# Mutating a nanobody against ribosomal protein bL25

The target is the large ribosomal subunit protein bL25 from Bacteroidota.

Target sequence: MEYVKITGEARPDTGKKATKAVRNGGGVPCCIYGEKNINFSTTAKELKNLVYTPAFKLAEITIGGAAHKCILKDIQFHPTTEEIVHIDFQELIPKRSIKVEVPVTLTGVAKGVRSGGKMLHLLRRIKIKTTPEKLVDELIANVDRLELGQSMRVKEIEIPEGIEVLVSPNIPICQVEIPRALRSATAAAAAAEAAGK

Starting nanobody, numbered sequentially rather than by an antibody scheme: QVQLVESGGGLAKPGGSLRLSCVATGTITRIGAVGWYRQAPGKDRELVAEILGKRRIDYADSVKGRFTISRDDAKNAVYLQMSDLKSEDTAVYYCNIVLIYYDNGLLPADEYWGQGTRVTVSS

Predicted complex (target, then binder):
Amino acid sequence: MEYVKITGEARPDTGKKATKAVRNGGGVPCCIYGEKNINFSTTAKELKNLVYTPAFKLAEITIGGAAHKCILKDIQFHPTTEEIVHIDFQELIPKRSIKVEVPVTLTGVAKGVRSGGKMLHLLRRIKIKTTPEKLVDELIANVDRLELGQSMRVKEIEIPEGIEVLVSPNIPICQVEIPRALRSATAAAAAAEAAGK
Amino acid sequence: QVQLVESGGGLAKPGGSLRLSCVATGTITRIGAVGWYRQAPGKDRELVAEILGKRRIDYADSVKGRFTISRDDAKNAVYLQMSDLKSEDTAVYYCNIVLIYYDNGLLPADEYWGQGTRVTVSS
């Protein structure tokens, strides 16, 4: 797994006025939640490779020479400027459970796609509970067996040891959509059969 | 899904200008970041210019004052106006667009890259 390195500056004053001053200076106020809470600031440029990526990544945040290994826990965006307003991080503490959302990666080529269907990726990430030692940056769903019109649900994913899935096992992850042209041909064939052909 | 269509590359003389365009088509939700990258032969791909959110623009030092990045949300387009071109600007230029989705806590993003457009600056 890959850690995004972030340099942060400790911020002793977390009041409303001080927080607004950080943002007015071009910074992003942040917090690490762990054995003790740490308030710091950094820049959008430092956060780019963590925030604007489809890949799940861990953050290594250096504040005052001390490194903290964290996961990104929550991001607030400004509703009109879409700038990052605030980020919460969860410190990774050995053997302590964490809850995170990890991306689901579809592998293989569905039989239905080979037959002209379109793969729809319905659920892009899954909430899990695990420890830092067992954490994965993705869950793998092999779709080889899916035929036209079939779907795969959460319960059908192979889950690595030490990982508890926190979403309903019946939620569909992906589906092979039947193309319109094939639906029209199938409907025509069914209508012809019903008419005694 | 999303496809990026790049245009505007080609041959230019030193001191000349080119305007690169990148238009995103498909289901476009919210563009969280846009950028232009370039890769010269035998070198690593480098950031040229980017916009994070709607207003935070950053340029590579080598192009500052010569290149201007912009985005047009109505057209789902990203542009790179290149002026005062130099031979060291010769590279394949890649458009990058990152879509963001708001959700409970973590925000998975979708990242798209163009196939690249070649810019050659020679006398």
């Amino acid at each position: 797994m890959e850690y995004v390195k972030i340099t942060g500056e400790a911020r002793p004053d977390t009041g409303k006025k001080a927080t607004k001053a950080v943002r007015n200076g071009g910074g992003v106020p942040c917090c690490i939640y762990g054995e003790k809470n740490i308030n710091f600031s950094t820049t959008a440029k430092e956060l780019k490779n963590l925030v604007y990526t489809p890949a799940f990544k861990l953050a290594e945040i250096t504040i005052g020479g001390a490194a903290h290994k964290c996961i990104l826990k929550d991001i607030q965006f400004h509703p009109t400027t879409e700038e990052i307003v605030h980020i919460d991080f969860q410190e990774l503490i050995p053997k302590r459970s964490i809850k995170v959302e990890v991306p689901v990666t579809l592998t293989g080529v569905a039989k239905g796609v080979r037959s002209g269907g379109k793969m729809l990726h319905l659920l892009r990430r899954i909430k899990i509970k695990t420890t830092p030692e067992k954490l994965v940056d993705e869950l793998i769903a092999n779709v080889d067996r899916l035929e036209l019109g079939q779907s795969m649900r959460v319960k059908e994913i192979e889950i690595p040891e030490g990982i508890e899935v926190l979403v309903s096992p019946n939620i569909p992850i992906c589906q092979v959509e039947i193309p319109r042209a094939l639906r029209s041909a199938t409907a025509a064939a069914a209508a012809a059969e019903a008419a005694g052909k | 899904q999303v496809q990026l269509v790049e245009s505007g590359g080609g041959l230019a003389k030193p001191g000349g200008s080119l305007r690169l365009s990148c238009v995103a088509t498909g289901t476009i939700t919210r563009i969280g970041a846009v950028g232009w990258y370039r890769q010269a032969p035998g070198k690593d791909r480098e950031l040229v210019a980017e916009i994070l959110g709607k207003r935070r623009i950053d340029y590579a030092d080598s192009v500052k004052g010569r290149f201007t990045i912009s985005r047009d949300d109505a057209k789902n387009a990203v542009y790179l106006q290149m002026s005062d071109l130099k031979s060291e600007d010769t590279a394949v230029y890649y458009c990058n667009i990152v879509l963001i989705y708001y959700d409970n806590g973590l925000l998975p993003a979708d990242e798209y890259w163009g196939q690249g457009t070649r810019v050659t600056v020679s006398s």

All structures and outcomes here are computed predictions, plausible but never checked by measurement.

1. The R30L, G53Q variant is assessed for binding, and is predicted to bind far less strongly than the starting design, which remains the incumbent. Binder R30 in CDR1 forms a salt bridge with target E82, and binder G53 in CDR2 lies beside target Y52, T81 and E82. Leucine removes the charge and glutamine may crowd a tight spot, but the variant cannot be placed reliably on the target, so the cause is uncertain.

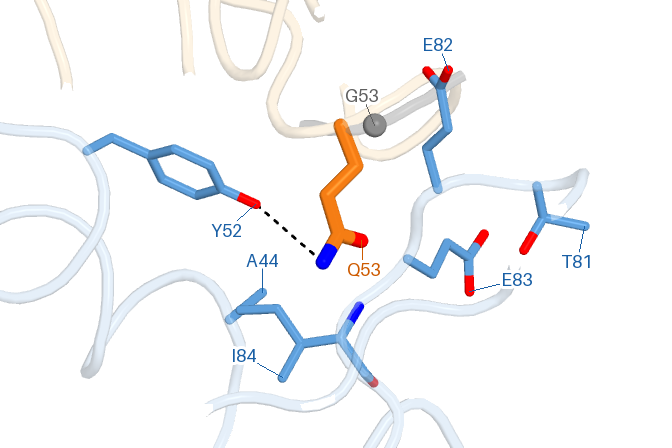
G53Q near target Y52, T81 and E82, with the old side chain gray, the new one orange and target residues blue. Each close-up shows one of several predicted models, with close polar atoms joined by dashes; only those that persist from model to model count as bonds in the text.

2. Next come I100H and Y102P in CDR3. This design is predicted to bind more strongly and becomes the incumbent. Both original residues rest against target F77. Afterward, histidine keeps only the isoleucine's contact with target Y52, and proline has no steady partner. Binder Y101 now meets target R124, while binder P108 leaves target R125. These contacts do not readily explain the gain.

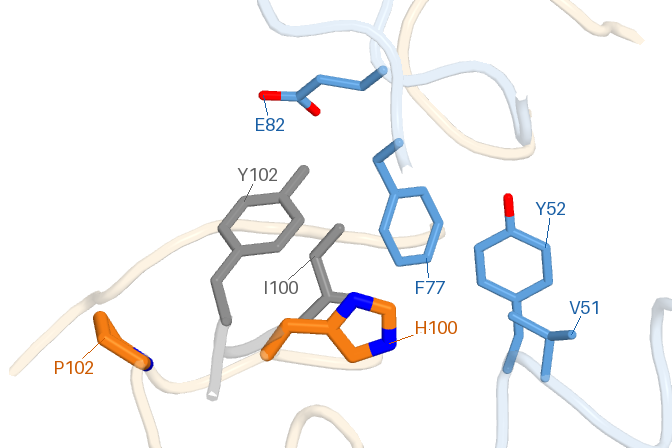
I100H and Y102P with target V51, Y52, F77 and E82.

3. D58Y with D110E is likely a wash, and the incumbent stays. Tyrosine replaces a CDR2 salt bridge to target K45 with packing, while binder E50 picks up a bridge to that lysine, perhaps compensating. In CDR3, either acid at position 110 pairs with target R124.

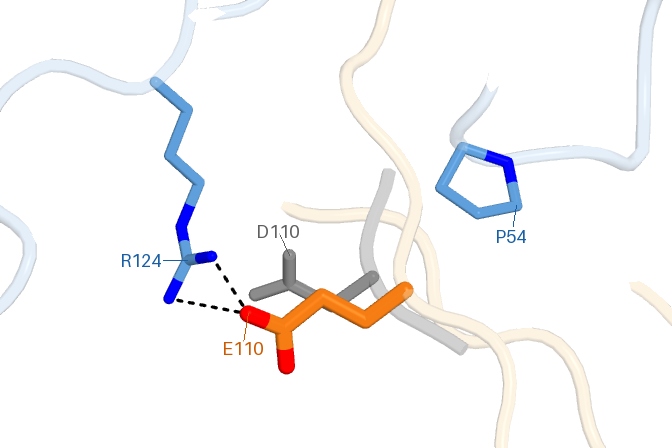
D110E with target P54 and R124.

4. If G105D and L106V go ahead, the incumbent is expected to remain the better binder. The new aspartate puts a negative charge near target E101, where repulsion is plausible. The shorter valine keeps target L72 and K73 but no longer reaches D74, and binder K54 loses its backbone hydrogen bond to target T81. Either mutation could be responsible.

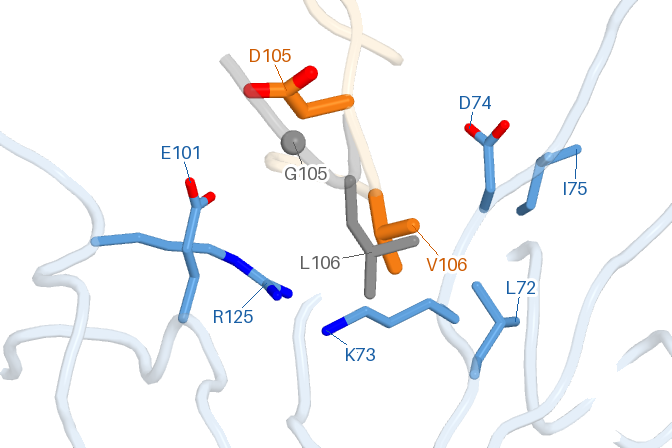
G105D and L106V with target L72, K73, D74 and E101.

5. Carrying A33F, the binder forms a modelled interaction far weaker than the incumbent's. Alanine in CDR1 sits against target Y52, and phenylalanine touches both that ring and target K48. An extra contact need not help: the site probably lacks room for so large a side chain.

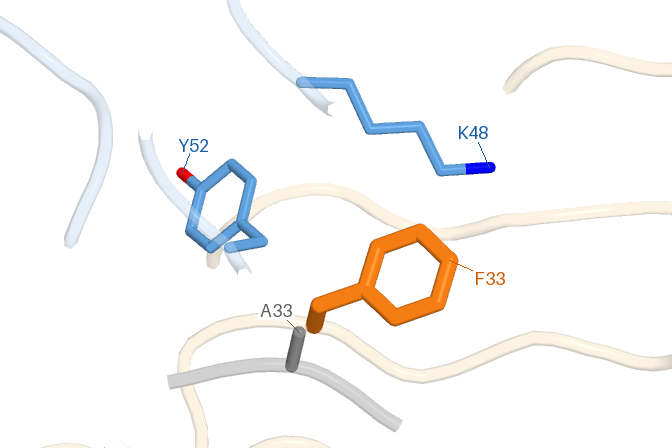
A33F with target K48 and Y52.

6. Assessed for binding, the R56L, L107Y variant is predicted to roughly equal the incumbent, and is not kept. Binder position 56 only grazes the target with either residue, and tyrosine at 107 lies against target F77 as leucine does. Binder G105 gains a backbone hydrogen bond to target I75 and binder P108 meets target R125, but binder K54 loses its bond to target T81. These changes may cancel.

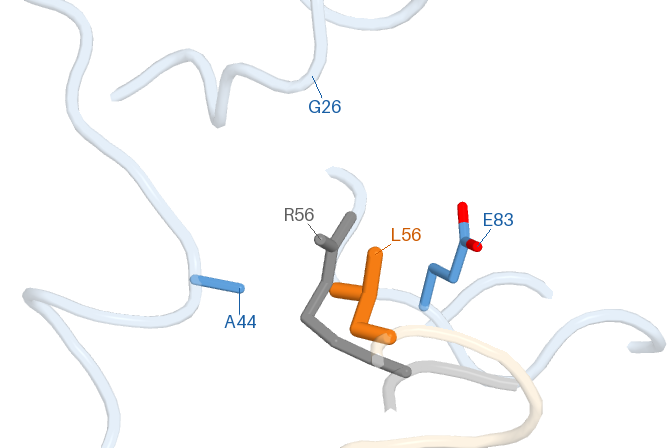
R56L with target G26, A44 and E83.

7. L107Y is evaluated again, now with P108H. This design is computed to bind more strongly, and both mutations carry forward. Where leucine meets only target F77, tyrosine contacts V51, I75 and F77 and hydrogen-bonds to the V51 backbone. A ring with a polar tip seems suited to this greasy patch with an available backbone group. Binder position 108 switches from target R124 to R125. Elsewhere, binder H100 trades target Y52 for a hydrogen bond to target E82, and binder P102 reaches target F77. Much of the loop adjusts, and neither mutation can take sole credit.

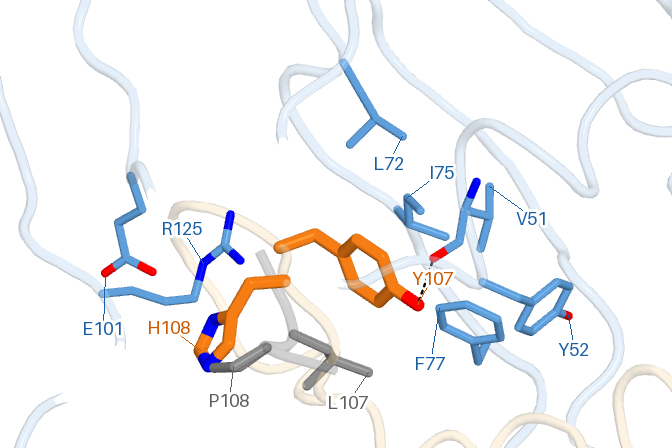
L107Y and P108H with target V51, I75, F77 and R125.

8. G53L with D110P is likely a large setback. Binder G53 sits close to target Y52, T81 and E82, while binder D110 only brushes target P54. No dependable bound arrangement emerges for the variant. The echo of design 1 suggests that position 53 has no room for bulk, although proline could also distort CDR3.

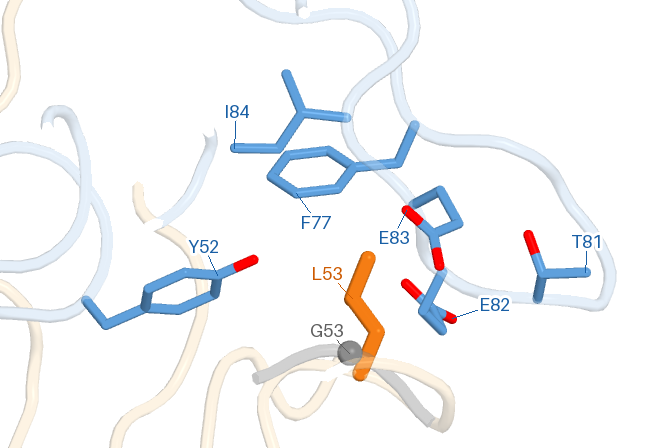
G53L laid onto the incumbent's pose, near target Y52, T81 and E82.

9. With L106Y, the incumbent is predicted to be outperformed, and this design replaces it. Leucine contacts target V100 and E101; tyrosine keeps both and extends to target K127. Because the mutation stands alone, it earns the credit. The longer aromatic side chain probably covers more surface, including the lysine's hydrocarbon stem.

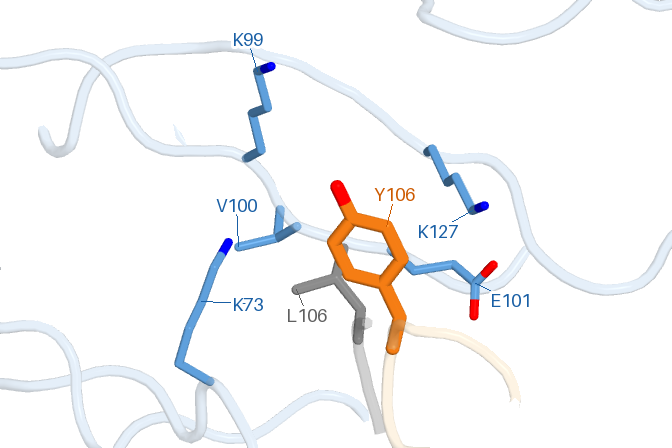
L106Y with target V100, E101 and K127.

10. Carrying Y107S and A109T, the binder has a predicted interaction much weaker than the incumbent's. Serine gives up the tyrosine's packing on target V51, I75 and F77, along with its hydrogen bond. Threonine bonds to the backbone of target T53, which alanine only skims, but the binder shifts and its H100 loses target E82. Removing the ring is a plausible, though unisolated, cause.

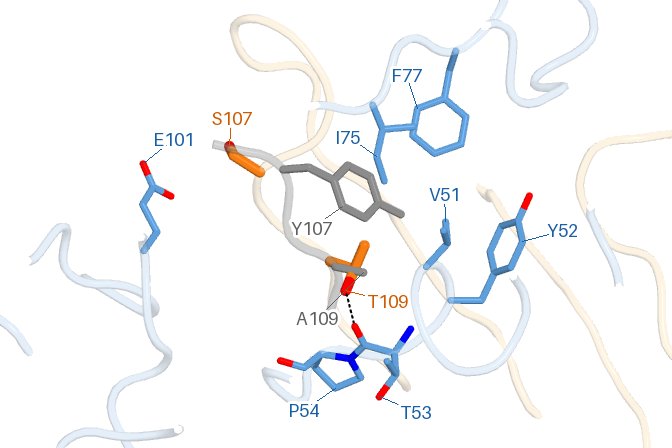
Y107S and A109T with target V51, T53, I75 and F77.

11. Binding is assessed for H108R, and the variant is expected to bind less strongly than the incumbent. Both side chains lie against target R125. The partner is unchanged, so the likely difficulty is placing a full positive charge beside another arginine.

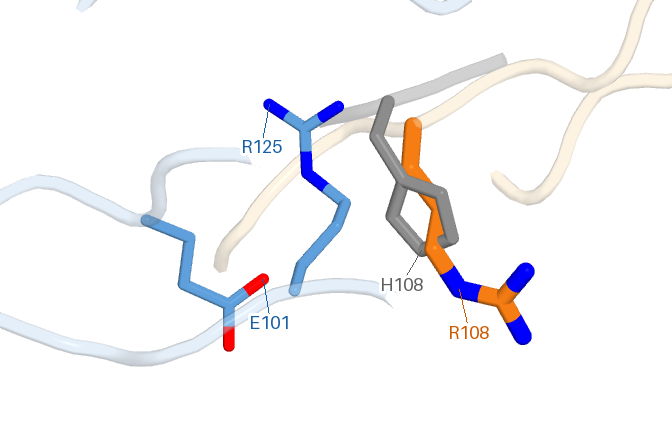
H108R with target E101 and R125.

12. R55H is evaluated in CDR2. This design is predicted to bind about as strongly as the incumbent, which stays. Histidine preserves the contact with target T81 but drops the salt bridge to target E83, suggesting that this bridge contributes little.

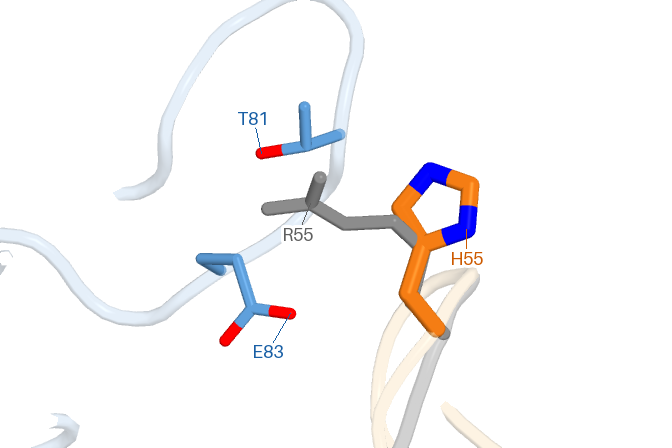
R55H with target T81 and E83.

13. I31Y with L52V is likely a major setback. Binder position 31 hardly reaches target E82 with either side chain. Binder L52 spans target K48 and Y52, whereas valine reaches only the tyrosine. Binder A33, E50 and H100 also lose contacts with target Y52, K48 and E82, respectively. Shortening the leucine may loosen this cluster, though I31Y could contribute.

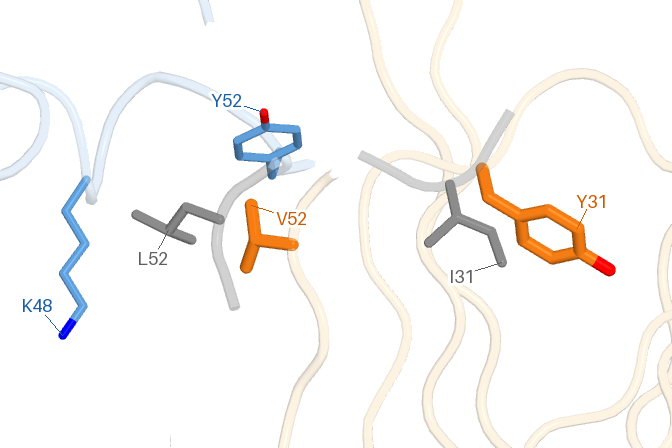
L52V and I31Y with target K48 and Y52.

14. If A33G and H108V are made, the incumbent is predicted to be much the better binder. Glycine removes the methyl group resting on target Y52, and valine loses the histidine's contact with target R125. Hydrogen bonds from binder K54 to target T80 and binder H100 to target E82 also disappear. Both mutations remove packing, so both may matter.

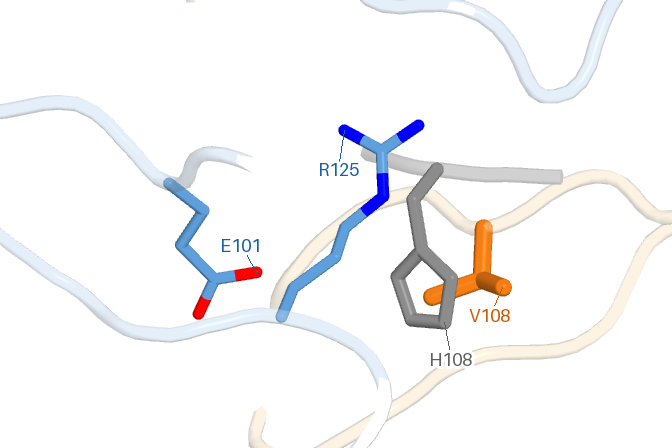
H108V with target E101 and R125.

15. With G32S in CDR1, the binder's computed interaction is far weaker than the incumbent's. Serine presses against target Y52, which glycine scarcely touches, while binder K54 loses its hydrogen bond to target T80 and binder P102 leaves target F77. Even a small side chain may displace neighboring loops, or the backbone may need glycine's flexibility.

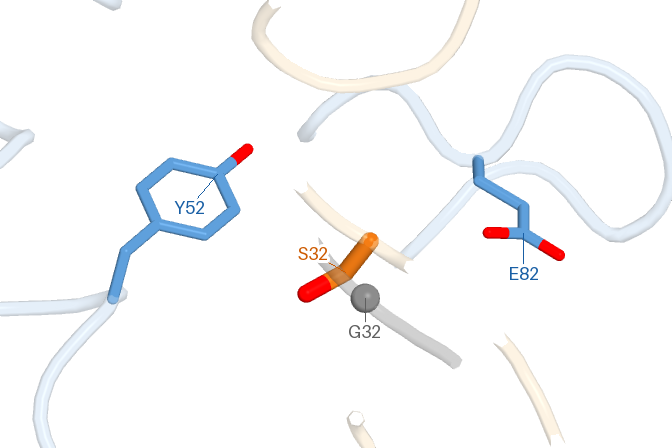
G32S with target Y52 and E82.

16. The Y106F, Y107D variant is assessed and is predicted to bind far less strongly than the incumbent. Its placement is too uncertain to read new contacts. Phenylalanine removes only a hydroxyl near target V100, E101 and K127, whereas aspartate swaps a ring for a charge at the hydrophobic patch of target V51, I75 and F77. The latter looks more disruptive, consistent with design 10.

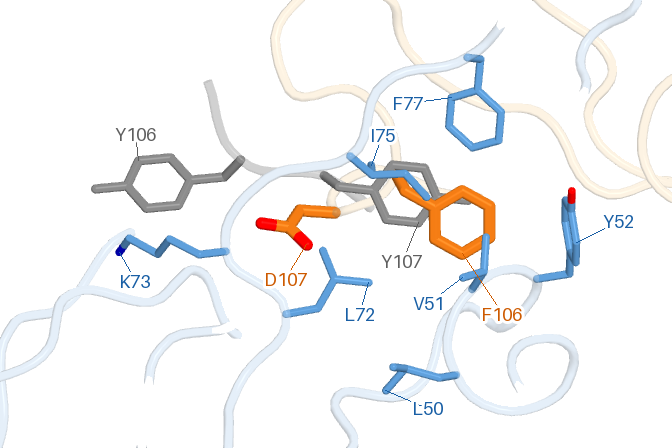
Y106F and Y107D laid onto the incumbent's pose, near target V51, K73, I75 and F77.

17. R56M and A109L are evaluated together. This design is modelled as binding much more weakly than the incumbent. Both positions go from glancing contact to packing, methionine on target E83 and leucine on target Y52, T53 and P54. Yet binder V98, P102 and Y106 lose target Y52, F77 and V100, respectively. Bulk at 109 may lever CDR3 out of place.

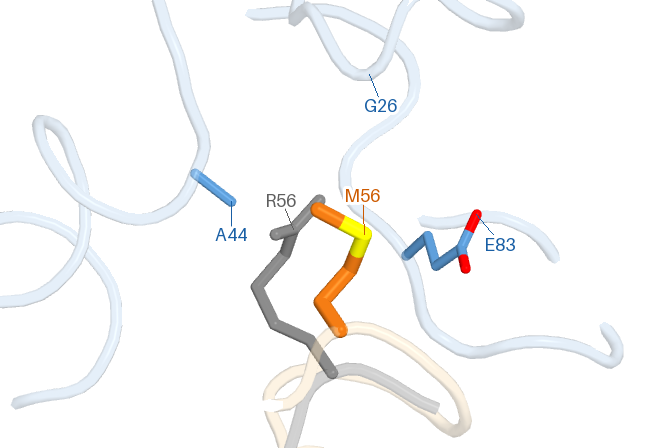
R56M with target G26, A44 and E83.

18. R56L with P102H is likely an improvement, and becomes the incumbent. Binder position 56 stays peripheral, brushing target A44. Histidine exchanges the proline's contact with target F77 for packing on target I75 and a hydrogen bond to its backbone, something proline's side chain cannot offer. Binder Y101 and H108 gain hydrogen bonds to target R125 and E101, respectively. The contacts point toward P102H, but no design isolates it.

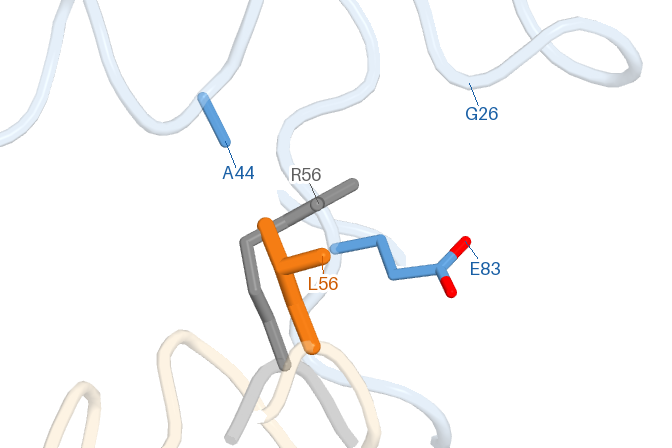
R56L beside target G26, A44 and E83.

Design 18 is the best overall and is predicted to bind far more strongly than the start. Relative to that sequence, it carries R56L, I100H, Y102H, L106Y, L107Y and P108H.

Final sequence: QVQLVESGGGLAKPGGSLRLSCVATGTITRIGAVGWYRQAPGKDRELVAEILGKRLIDYADSVKGRFTISRDDAKNAVYLQMSDLKSEDTAVYYCNIVLHYHDNGYYHADEYWGQGTRVTVSS

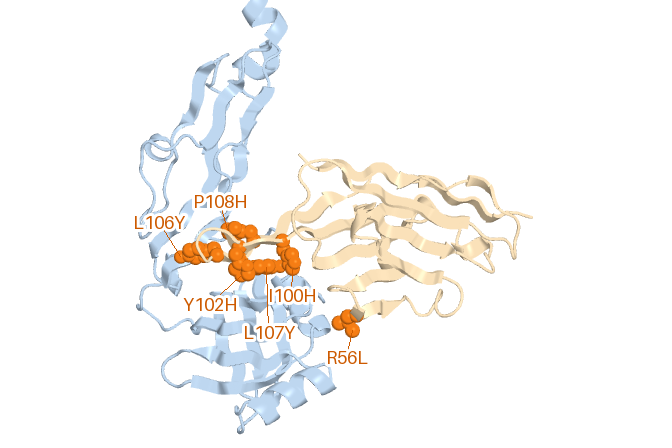
The final complex, with the target pale blue, the binder pale orange and side chains that differ from the start as orange spheres.

Against this target, the predictions favor a CDR3 with rings that both pack and hydrogen-bond. Binder Y107 covers target V51, I75 and F77, and binder Y106, the only gain isolated by a single mutation, spans target V100, E101 and K127. Histidines at binder positions 100, 102 and 108 supply hydrogen bonds to target E82, the I75 backbone, and E101 and R125, respectively.

Around target K48 and Y52, the predictions favor preserving the close fit of binder G32, A33, L52 and G53, with binder E50 pairing with the lysine. Binder K54 holds the backbone of target T80 and T81, and several designs predicted to be weaker lose one of those bonds. Binder positions 55, 56 and 58 appear more forgiving. The clearest things to avoid in the binder are added bulk at 32 or 33 and arginine at 108. Paired mutations also argue, less directly, against bulk at 53 or 109, an acid at 105, and shorter side chains at 52 or 107.